# Fitting a minibinder to a HigA family antidote protein

The surface to be covered begins at the target's N-terminal loop and spreads across several helices and the turns between them, mixing aromatic and aliphatic side chains with polar groups and exposed backbone. It belongs to an addiction module antidote protein of the HigA family, from Oxalobacteraceae. All structures and binding outcomes described here come from computation, and none has been measured.

Target sequence: MRRMFNQPHPGSVLRAYFEGRSIAALARHIGMSRVTLQRIVNGAAGISPDMAYRLAAAFGTSPELWAGMQLQYDLHEAGKLERPVIERITA

Starting minibinder, 92 residues: SEELSEEEKRELFQVRVLKRLFEKMAKSGELEEFFKEFPGAVEKAMSGIKDVKENDLFPIFLMALGSMSEENQEKFFEKYKEDIEKIKKKLQ

The two are predicted to dock like this:
Amino acid sequence: MRRMFNQPHPGSVLRAYFEGRSIAALARHIGMSRVTLQRIVNGAAGISPDMAYRLAAAFGTSPELWAGMQLQYDLHEAGKLERPVIERITA
Amino acid sequence: SEELSEEEKRELFQVRVLKRLFEKMAKSGELEEFFKEFPGAVEKAMSGIKDVKENDLFPIFLMALGSMSEENQEKFFEKYKEDIEKIKKKLQ
Repeated sequence: MRRMFNQPHPGSVLRAYFEGRSIAALARHIGMSRVTLQRIVNGAAGISPDMAYRLAAAFGTSPELWAGMQLQYDLHEAGKLERPVIERITA
Repeated sequence: SEELSEEEKRELFQVRVLKRLFEKMAKSGELEEFFKEFPGAVEKAMSGIKDVKENDLFPIFLMALGSMSEENQEKFFEKYKEDIEKIKKKLQ
């Protein structure tokens, strides 16, 4: 396979920060529902800007990191889709 | 069911392997060389971050790897092939 690595879903990266904590414990710590955090970790939901700030506070990262990771992932996934030809708008 | 698919399991294992490699590169000084060798991918991964924190570096590393060309990925993974195989054996 030519591409040896694709960026993982941000939720998979977030799991690396758990350090043995449960999803329930992290959800309580950052003040969000367990269900919402579970969806993010499983890749069923993306990291919102509000979530990026909560994670940054909890893990000592920048909020831009989580938002940027989500954007890069979303653009990569969207790039796999076929689209009709869209003509350049000219001035 | 919330059980992980085989694809999700492979992705998590890969993240674990790359975290161990990242930590090794950070200790050896090779992480700094990585950021210099692939400046376009790193700049893209850092886009919008005004104050990079130490705990940002692993996700930046993953984003840079994911965004670089196929040729540069091949160069990187060939360079670290033996380290990766040793890490995989330890994590299995």

The binder's helix 1 lies against target Phe5, Pro8, Ser12 and Arg15. Its helix 4 covers target Val13, Tyr17 and much of the stretch from Phe59 to Gln72, while its helix 5 follows target Arg3, Met4 and Phe5. Each round makes one or more substitutions in the working design, meaning the best binder so far, and is judged against it.

## 1. N55M

What does N55M do in helix 4? The modelled interaction stays about as strong, and the starting design remains the working design. Binder Asn55 hydrogen-bonds to the backbone of target Phe59. Methionine gives up that bond but rests against target Tyr17, Gly60 and Thr61, keeping its own backbone bond to Tyr17. The gain and loss may roughly cancel.

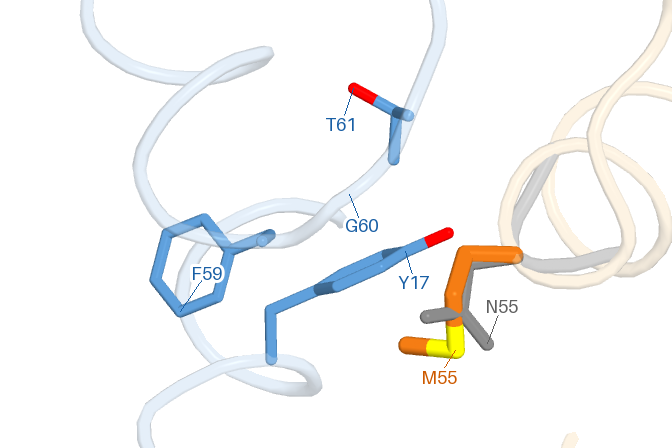
N55M beside target Tyr17, Phe59, Gly60 and Thr61, with the old side chain gray, the new one orange and target residues blue. These views use one predicted model apiece and draw its polar contacts as dashes; a bond that most other predictions lack is treated as absent in the text.

## 2. E8Q

Does removing a charge from helix 1 with E8Q matter? The substitution is predicted to boost binding and joins the working design. Binder Glu8 only grazes target Asn42, whereas glutamine hydrogen-bonds to that residue's backbone. An amide can donate a hydrogen bond where a carboxylate cannot, which plausibly explains the gain. Binder Met63 also picks up target Gly68.

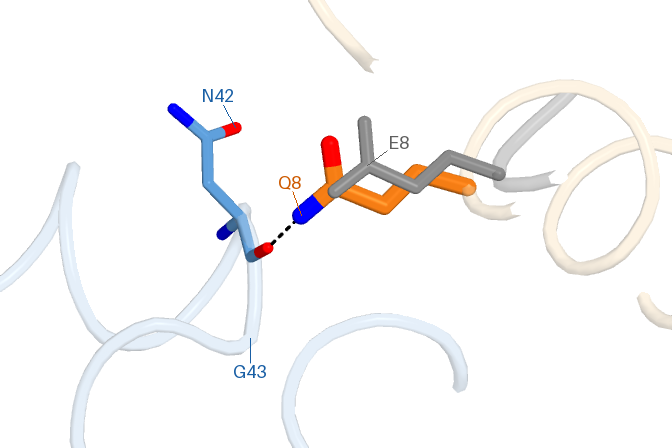
E8Q with target Asn42 and Gly43.

## 3. D56T

How does helix 4 respond to D56T? The modelled interaction gets much weaker, so aspartate stays. Binder Asp56 hydrogen-bonds to both the backbone and side chain of target Ser62. Threonine still touches target Thr61 and Leu65 but lets go of Ser62, and binder Lys53 loses target Thr61. A lone hydroxyl probably cannot replace the paired acceptor oxygens of a carboxylate.

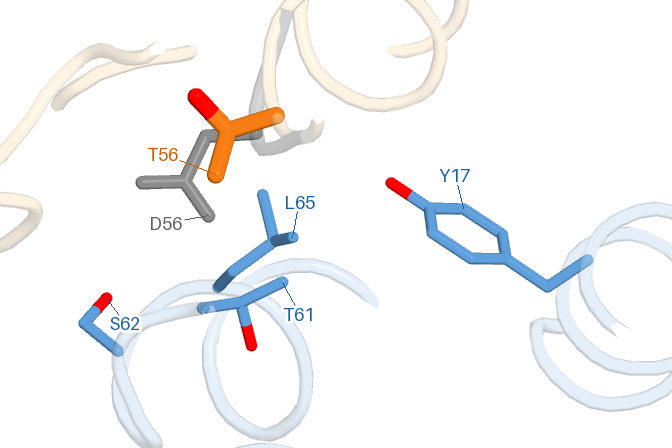
D56T among target Tyr17, Thr61, Ser62 and Leu65.

## 4. G48N

What if a binder loop gains a side chain through G48N? The predicted effect is neutral, and glycine is kept. Both residues merely brush target Glu64, so the new amide seems to find no useful partner. Binder Asp56 fits less closely against target Ser62 but retains its hydrogen bonds.

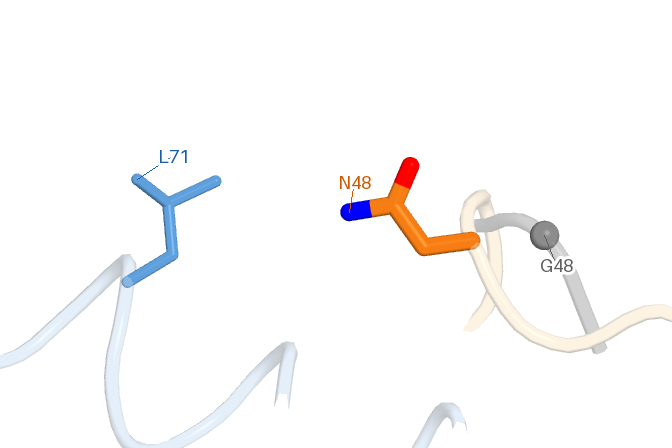
G48N shown with target Leu71.

## 5. K53I

Where does K53I, in the loop before helix 4, leave the design? It is expected to reduce affinity and is set aside. Isoleucine touches target Thr61 as lysine does, but binder Asp56 loses its snug fit against target Thr61 and Ser62. Perhaps the stiff, branched side chain disturbs how the neighbouring aspartate sits.

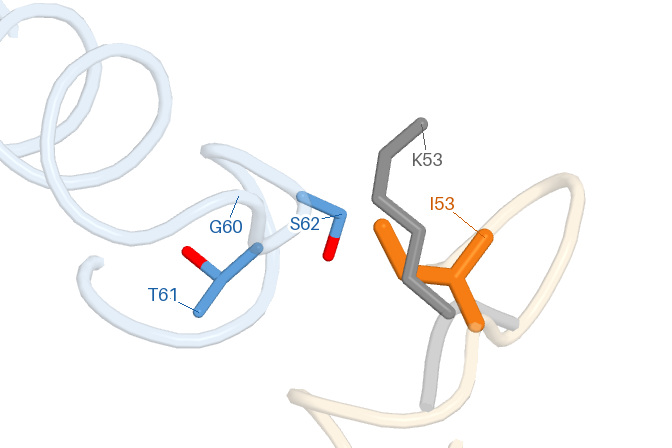
K53I next to target Gly60, Thr61 and Ser62.

## 6. P59R

What comes of P59R within helix 4? The predicted effect is strongly negative, so the working design is unchanged. Binder Pro59 nestles among target Tyr17, Leu65 and Met69. Arginine keeps those neighbours, reaches target Thr61 and Trp66, and hydrogen-bonds to Tyr17. Forcing a long, charged side chain into this largely nonpolar space probably costs more than the added contacts repay.

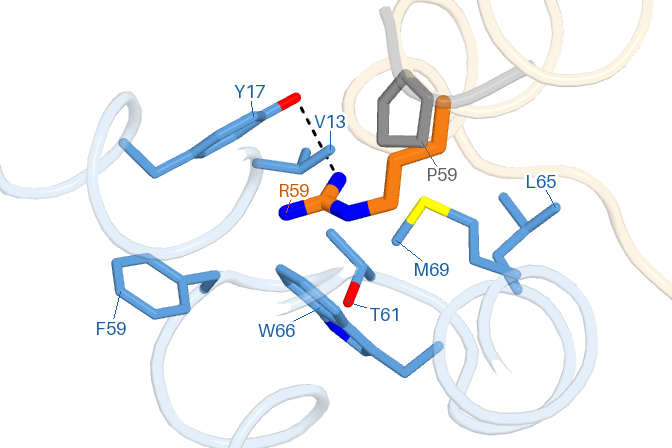
P59R amid target residues including Tyr17, Thr61, Leu65, Trp66 and Met69.

## 7. L4K/M68V/Q73S

How does the combination L4K/M68V/Q73S fare? Expected affinity hardly moves, and none of it is kept. Binder Lys4 abandons leucine's contacts with target Arg15 and Asn42, binder Val68 loses the backbone bond to target Arg3, and binder Ser73 lacks glutamine's bonds to the backbone of target Met4 and Phe5. Binder Gln8 gains a bond to target Ser12, but the contacts do not readily explain why so much loss is tolerated.

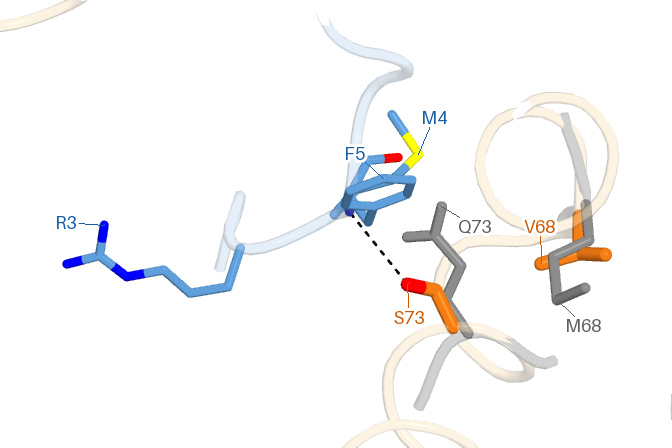
Q73S and M68V along target Arg3, Met4 and Phe5.

## 8. E74V

Does E74V on helix 5 make a difference? Predicted binding is essentially unchanged, so glutamate remains. Either side chain leans on target Met4, suggesting that this contact needs only some hydrocarbon surface and does not depend on the charge.

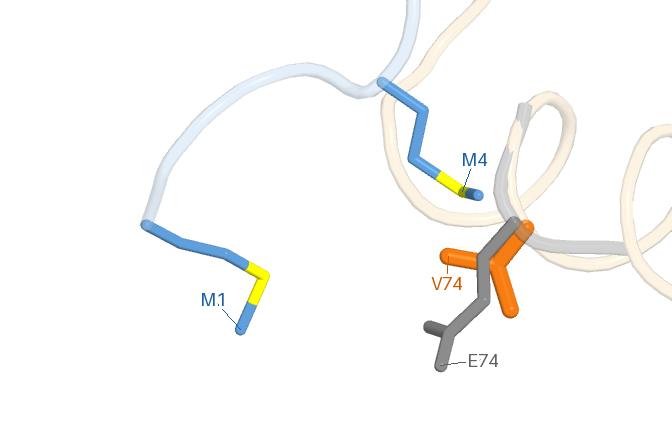
E74V near target Met1 and Met4.

## 9. N55Q

What happens when N55Q lengthens an amide in helix 4? The modelled interaction holds level, and asparagine stays. Glutamine keeps the backbone bond to target Tyr17 but exchanges the bond to target Phe59 for contact with Gly60 and Thr61. As with methionine, the trade appears even.

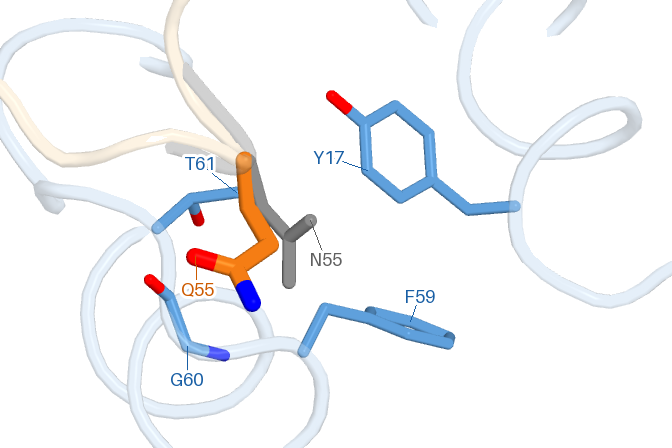
N55Q beside target Tyr17, Phe59, Gly60 and Thr61.

## 10. P59G

And if P59G removes a side chain from helix 4? The modelled interaction gets stronger, and glycine is carried forward. Proline's contacts with target Tyr17, Leu65 and Met69 give way to a backbone hydrogen bond with Tyr17. Glycine has the backbone NH that proline lacks and none of arginine's bulk, so it may allow a closer approach. On helix 1, binder Lys19 and Arg20 also gain salt bridges to target Glu19.

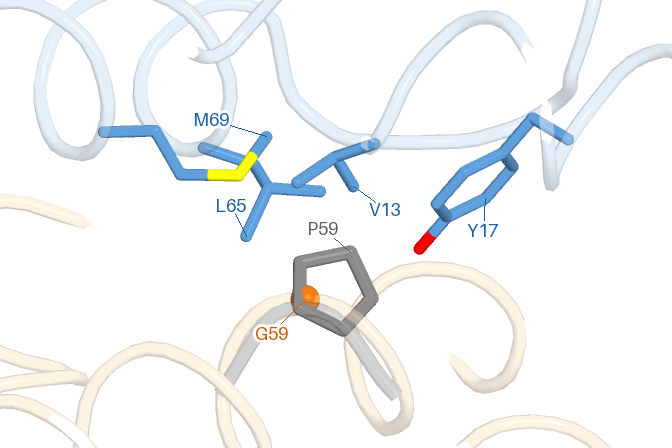
P59G with target Val13, Tyr17, Leu65 and Met69.

## 11. S67N

What does S67N do at the end of helix 4? Its predicted effect is negligible, and the working design keeps serine. Binder Ser67 only skims target Arg3 and Gln72, while asparagine hydrogen-bonds to Gln72. That bond may do little more than replace those both amides would make with water.

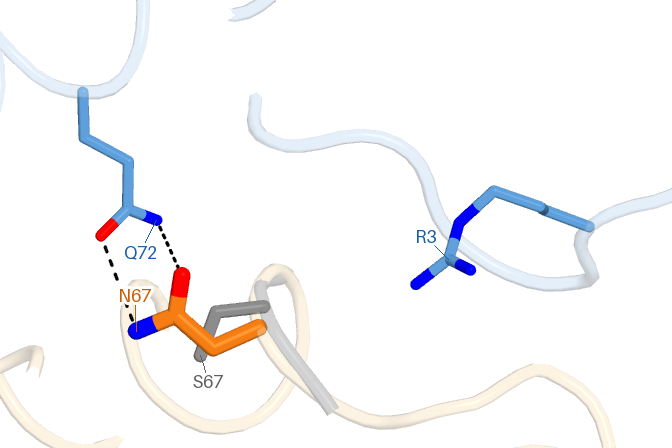
S67N near target Arg3 and Gln72.

## 12. F58L

Does trading an aromatic ring for an aliphatic chain with F58L matter? Affinity is expected to stay similar, so phenylalanine is retained. From helix 4, either residue lies against target Tyr17, a contact that apparently needs no ring. Elsewhere, gains accompany losses: binder Lys44 reaches target Gln72, for example, as binder Met63 loses its backbone bond there.

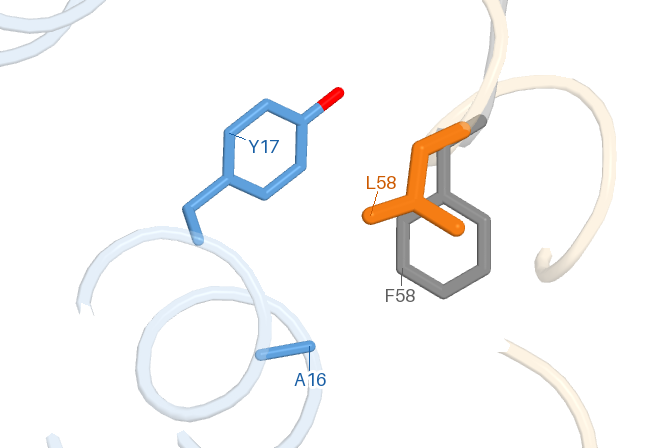
F58L beside target Ala16 and Tyr17.

## 13. D56L

How does the design take D56L in helix 4? The substitution is predicted to diminish binding sharply and is dropped. The binder can no longer be placed reliably on the target, so no new contacts can be described. Leucine resembles aspartate in shape, but its side chain cannot hydrogen-bond to target Ser62. Taken with threonine, this points to a need for the carboxylate.

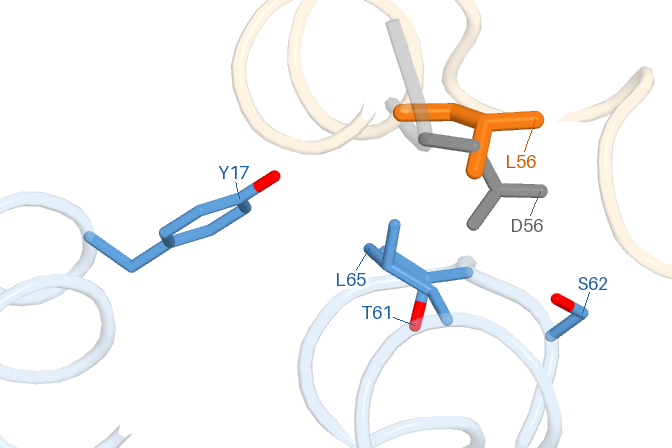
D56L shown with target Tyr17, Thr61, Ser62 and Leu65.

## 14. E74L

What about E74L on helix 5? The modelled interaction is about the same, and glutamate again stays. Binder Glu74 now rests against target Met1, and so does leucine. As with valine, extra hydrophobicity seems to offer little beside the target's N-terminus.

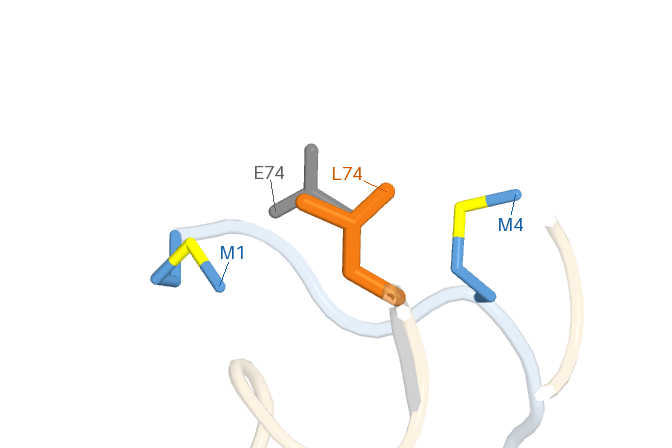
E74L near target Met1 and Met4.

## 15. L4A/L62V/S67N

What follows from L4A/L62V/S67N? The set is expected to enhance affinity, and all three substitutions enter the working design. In the opening loop, binder Ala4 keeps leucine's contact with target Asn42. In helix 4, binder Leu62 meets only target Val13, whereas valine also reaches Phe5 and Pro8. Binder Asn67 bonds to target Gln72, and binder Gln8 shifts its hydrogen bonding from target Asn42 to Ser12 and the Val41 backbone.

The smaller side chains may let the surfaces settle together. S67N is neutral alone and the other two are not tested singly, so the credit belongs to the set.

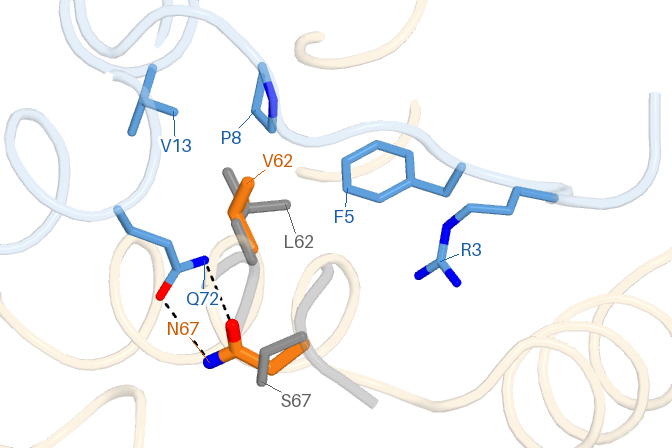
L62V and S67N with target Arg3, Phe5, Pro8, Val13 and Gln72.

## 16. R20K/E70I/F77V

How does R20K/E70I/F77V play out across helices 1 and 5? The predicted effect is neutral, and the set is left out. Binder Lys20 preserves the salt bridge to target Glu19, although binder Lys19 loses its own. Binder Ile70 keeps target Arg2 and Arg3 and adds Met1, while binder Val77 still meets target Met4 and Phe5. Each replacement seems to do its predecessor's job.

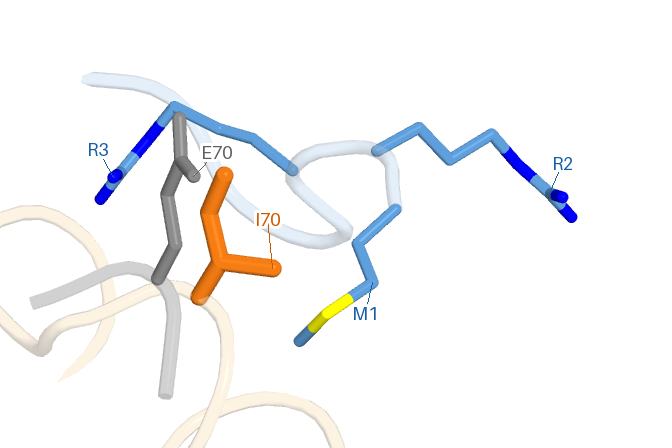
E70I alongside target Met1, Arg2 and Arg3.

## 17. Q8R/N67D/M68A

Does Q8R/N67D/M68A shift the balance? Predicted binding stays about level, so the working design stands. Binder Arg8 keeps glutamine's bonds to target Ser12 and Val41 and also bonds to the Asn42 backbone, while binder Asp67 loses the bond to target Gln72. Binder Ala68 holds target Arg3 through its backbone, as methionine does. These changes may offset one another.

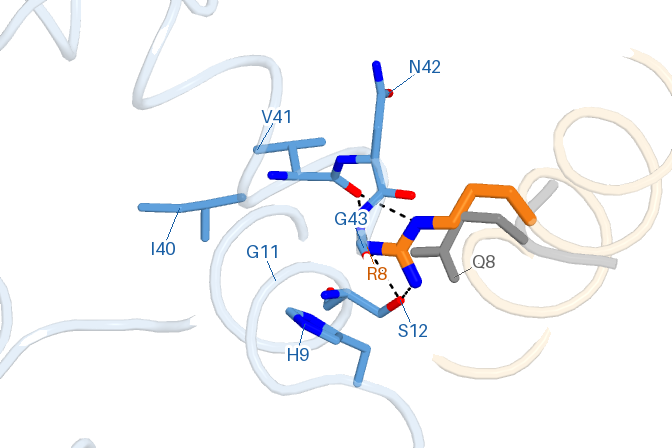
Q8R among target residues including Ser12, Val41 and Asn42.

## 18. R16N/K53L/Q73M

What is the result of R16N/K53L/Q73M? The modelled interaction gets weaker, and the set is discarded. Binder Asn16 loses arginine's salt bridge to target Glu19, and binder Leu53 still touches target Thr61. Binder Met73 lies along target Arg3, Met4 and Phe5 without glutamine's hydrogen bonds, while binder Val62 slips off target Phe5 and Val13. Any of the substitutions could contribute, including the loss of binder Lys53, whose replacement by isoleucine is also unfavorable.

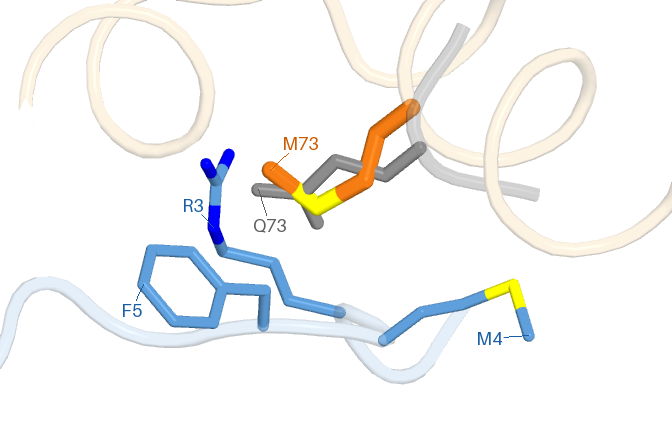
Q73M along target Arg3, Met4 and Phe5.

## 19. L12V

What does shortening a helix 1 side chain with L12V do? Expected affinity is little altered, and leucine is kept. Valine holds on to target Ser12 but no longer reaches Arg15. Target Val13 meanwhile exchanges binder Val62 for binder Val15 as a neighbour, which suggests a small rearrangement with little net cost.

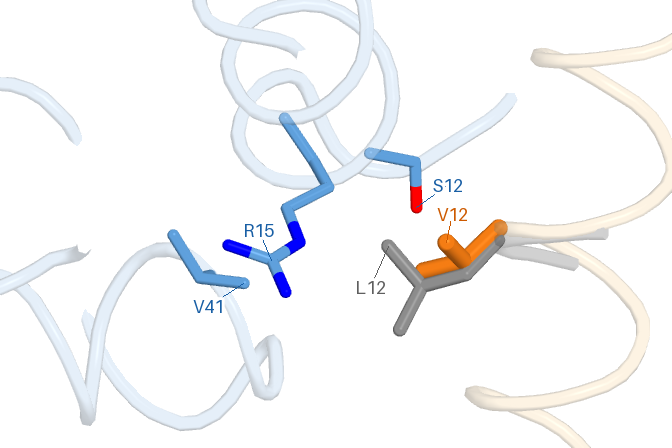
L12V with target Ser12, Arg15 and Val41.

## What this target wants from a binder

The best design overall is the working design from round 15. It carries L4A/E8Q/P59G/L62V/S67N, has a confidently modelled interface, and is predicted to bind far more strongly than the start.

Final sequence: SEEASEEQKRELFQVRVLKRLFEKMAKSGELEEFFKEFPGAVEKAMSGIKDVKENDLFGIFVMALGNMSEENQEKFFEKYKEDIEKIKKKLQ

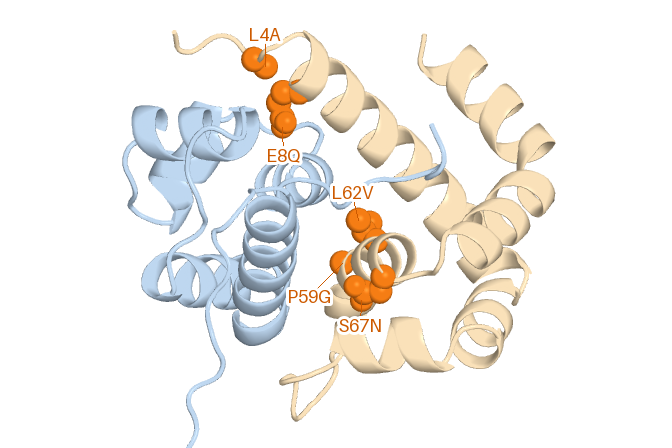
The whole final complex, with the target pale blue, the binder pale orange and the side chains that differ from the start as orange spheres.

The predictions most clearly favor aspartate at binder position 56, hydrogen-bonded to target Ser62. Nearby they favor lysine at binder position 53 and glycine at 59, whose backbone engages target Tyr17. At binder position 8 they prefer a hydrogen-bond donor such as glutamine, facing target Ser12, Val41 and Asn42. A compact binder Val62 against target Phe5, Pro8 and Val13 is favored in company with binder Ala4 and Asn67.

The best model also presents basic side chains at binder positions 16, 19 and 20 to target Glu19, and surrounds target Phe5 with binder Leu18, Leu65 and Phe77, though no round isolates their contributions. Binder positions 12, 48, 55, 58 and 74 tolerate the alternatives tried.

The predictions argue against threonine or leucine at binder position 56, a bulky charged residue at 59, and a branched hydrophobic one at 53. They give little reason to add contacts for their own sake, and instead favor side chains whose size and hydrogen-bonding ability suit the patch of target they face.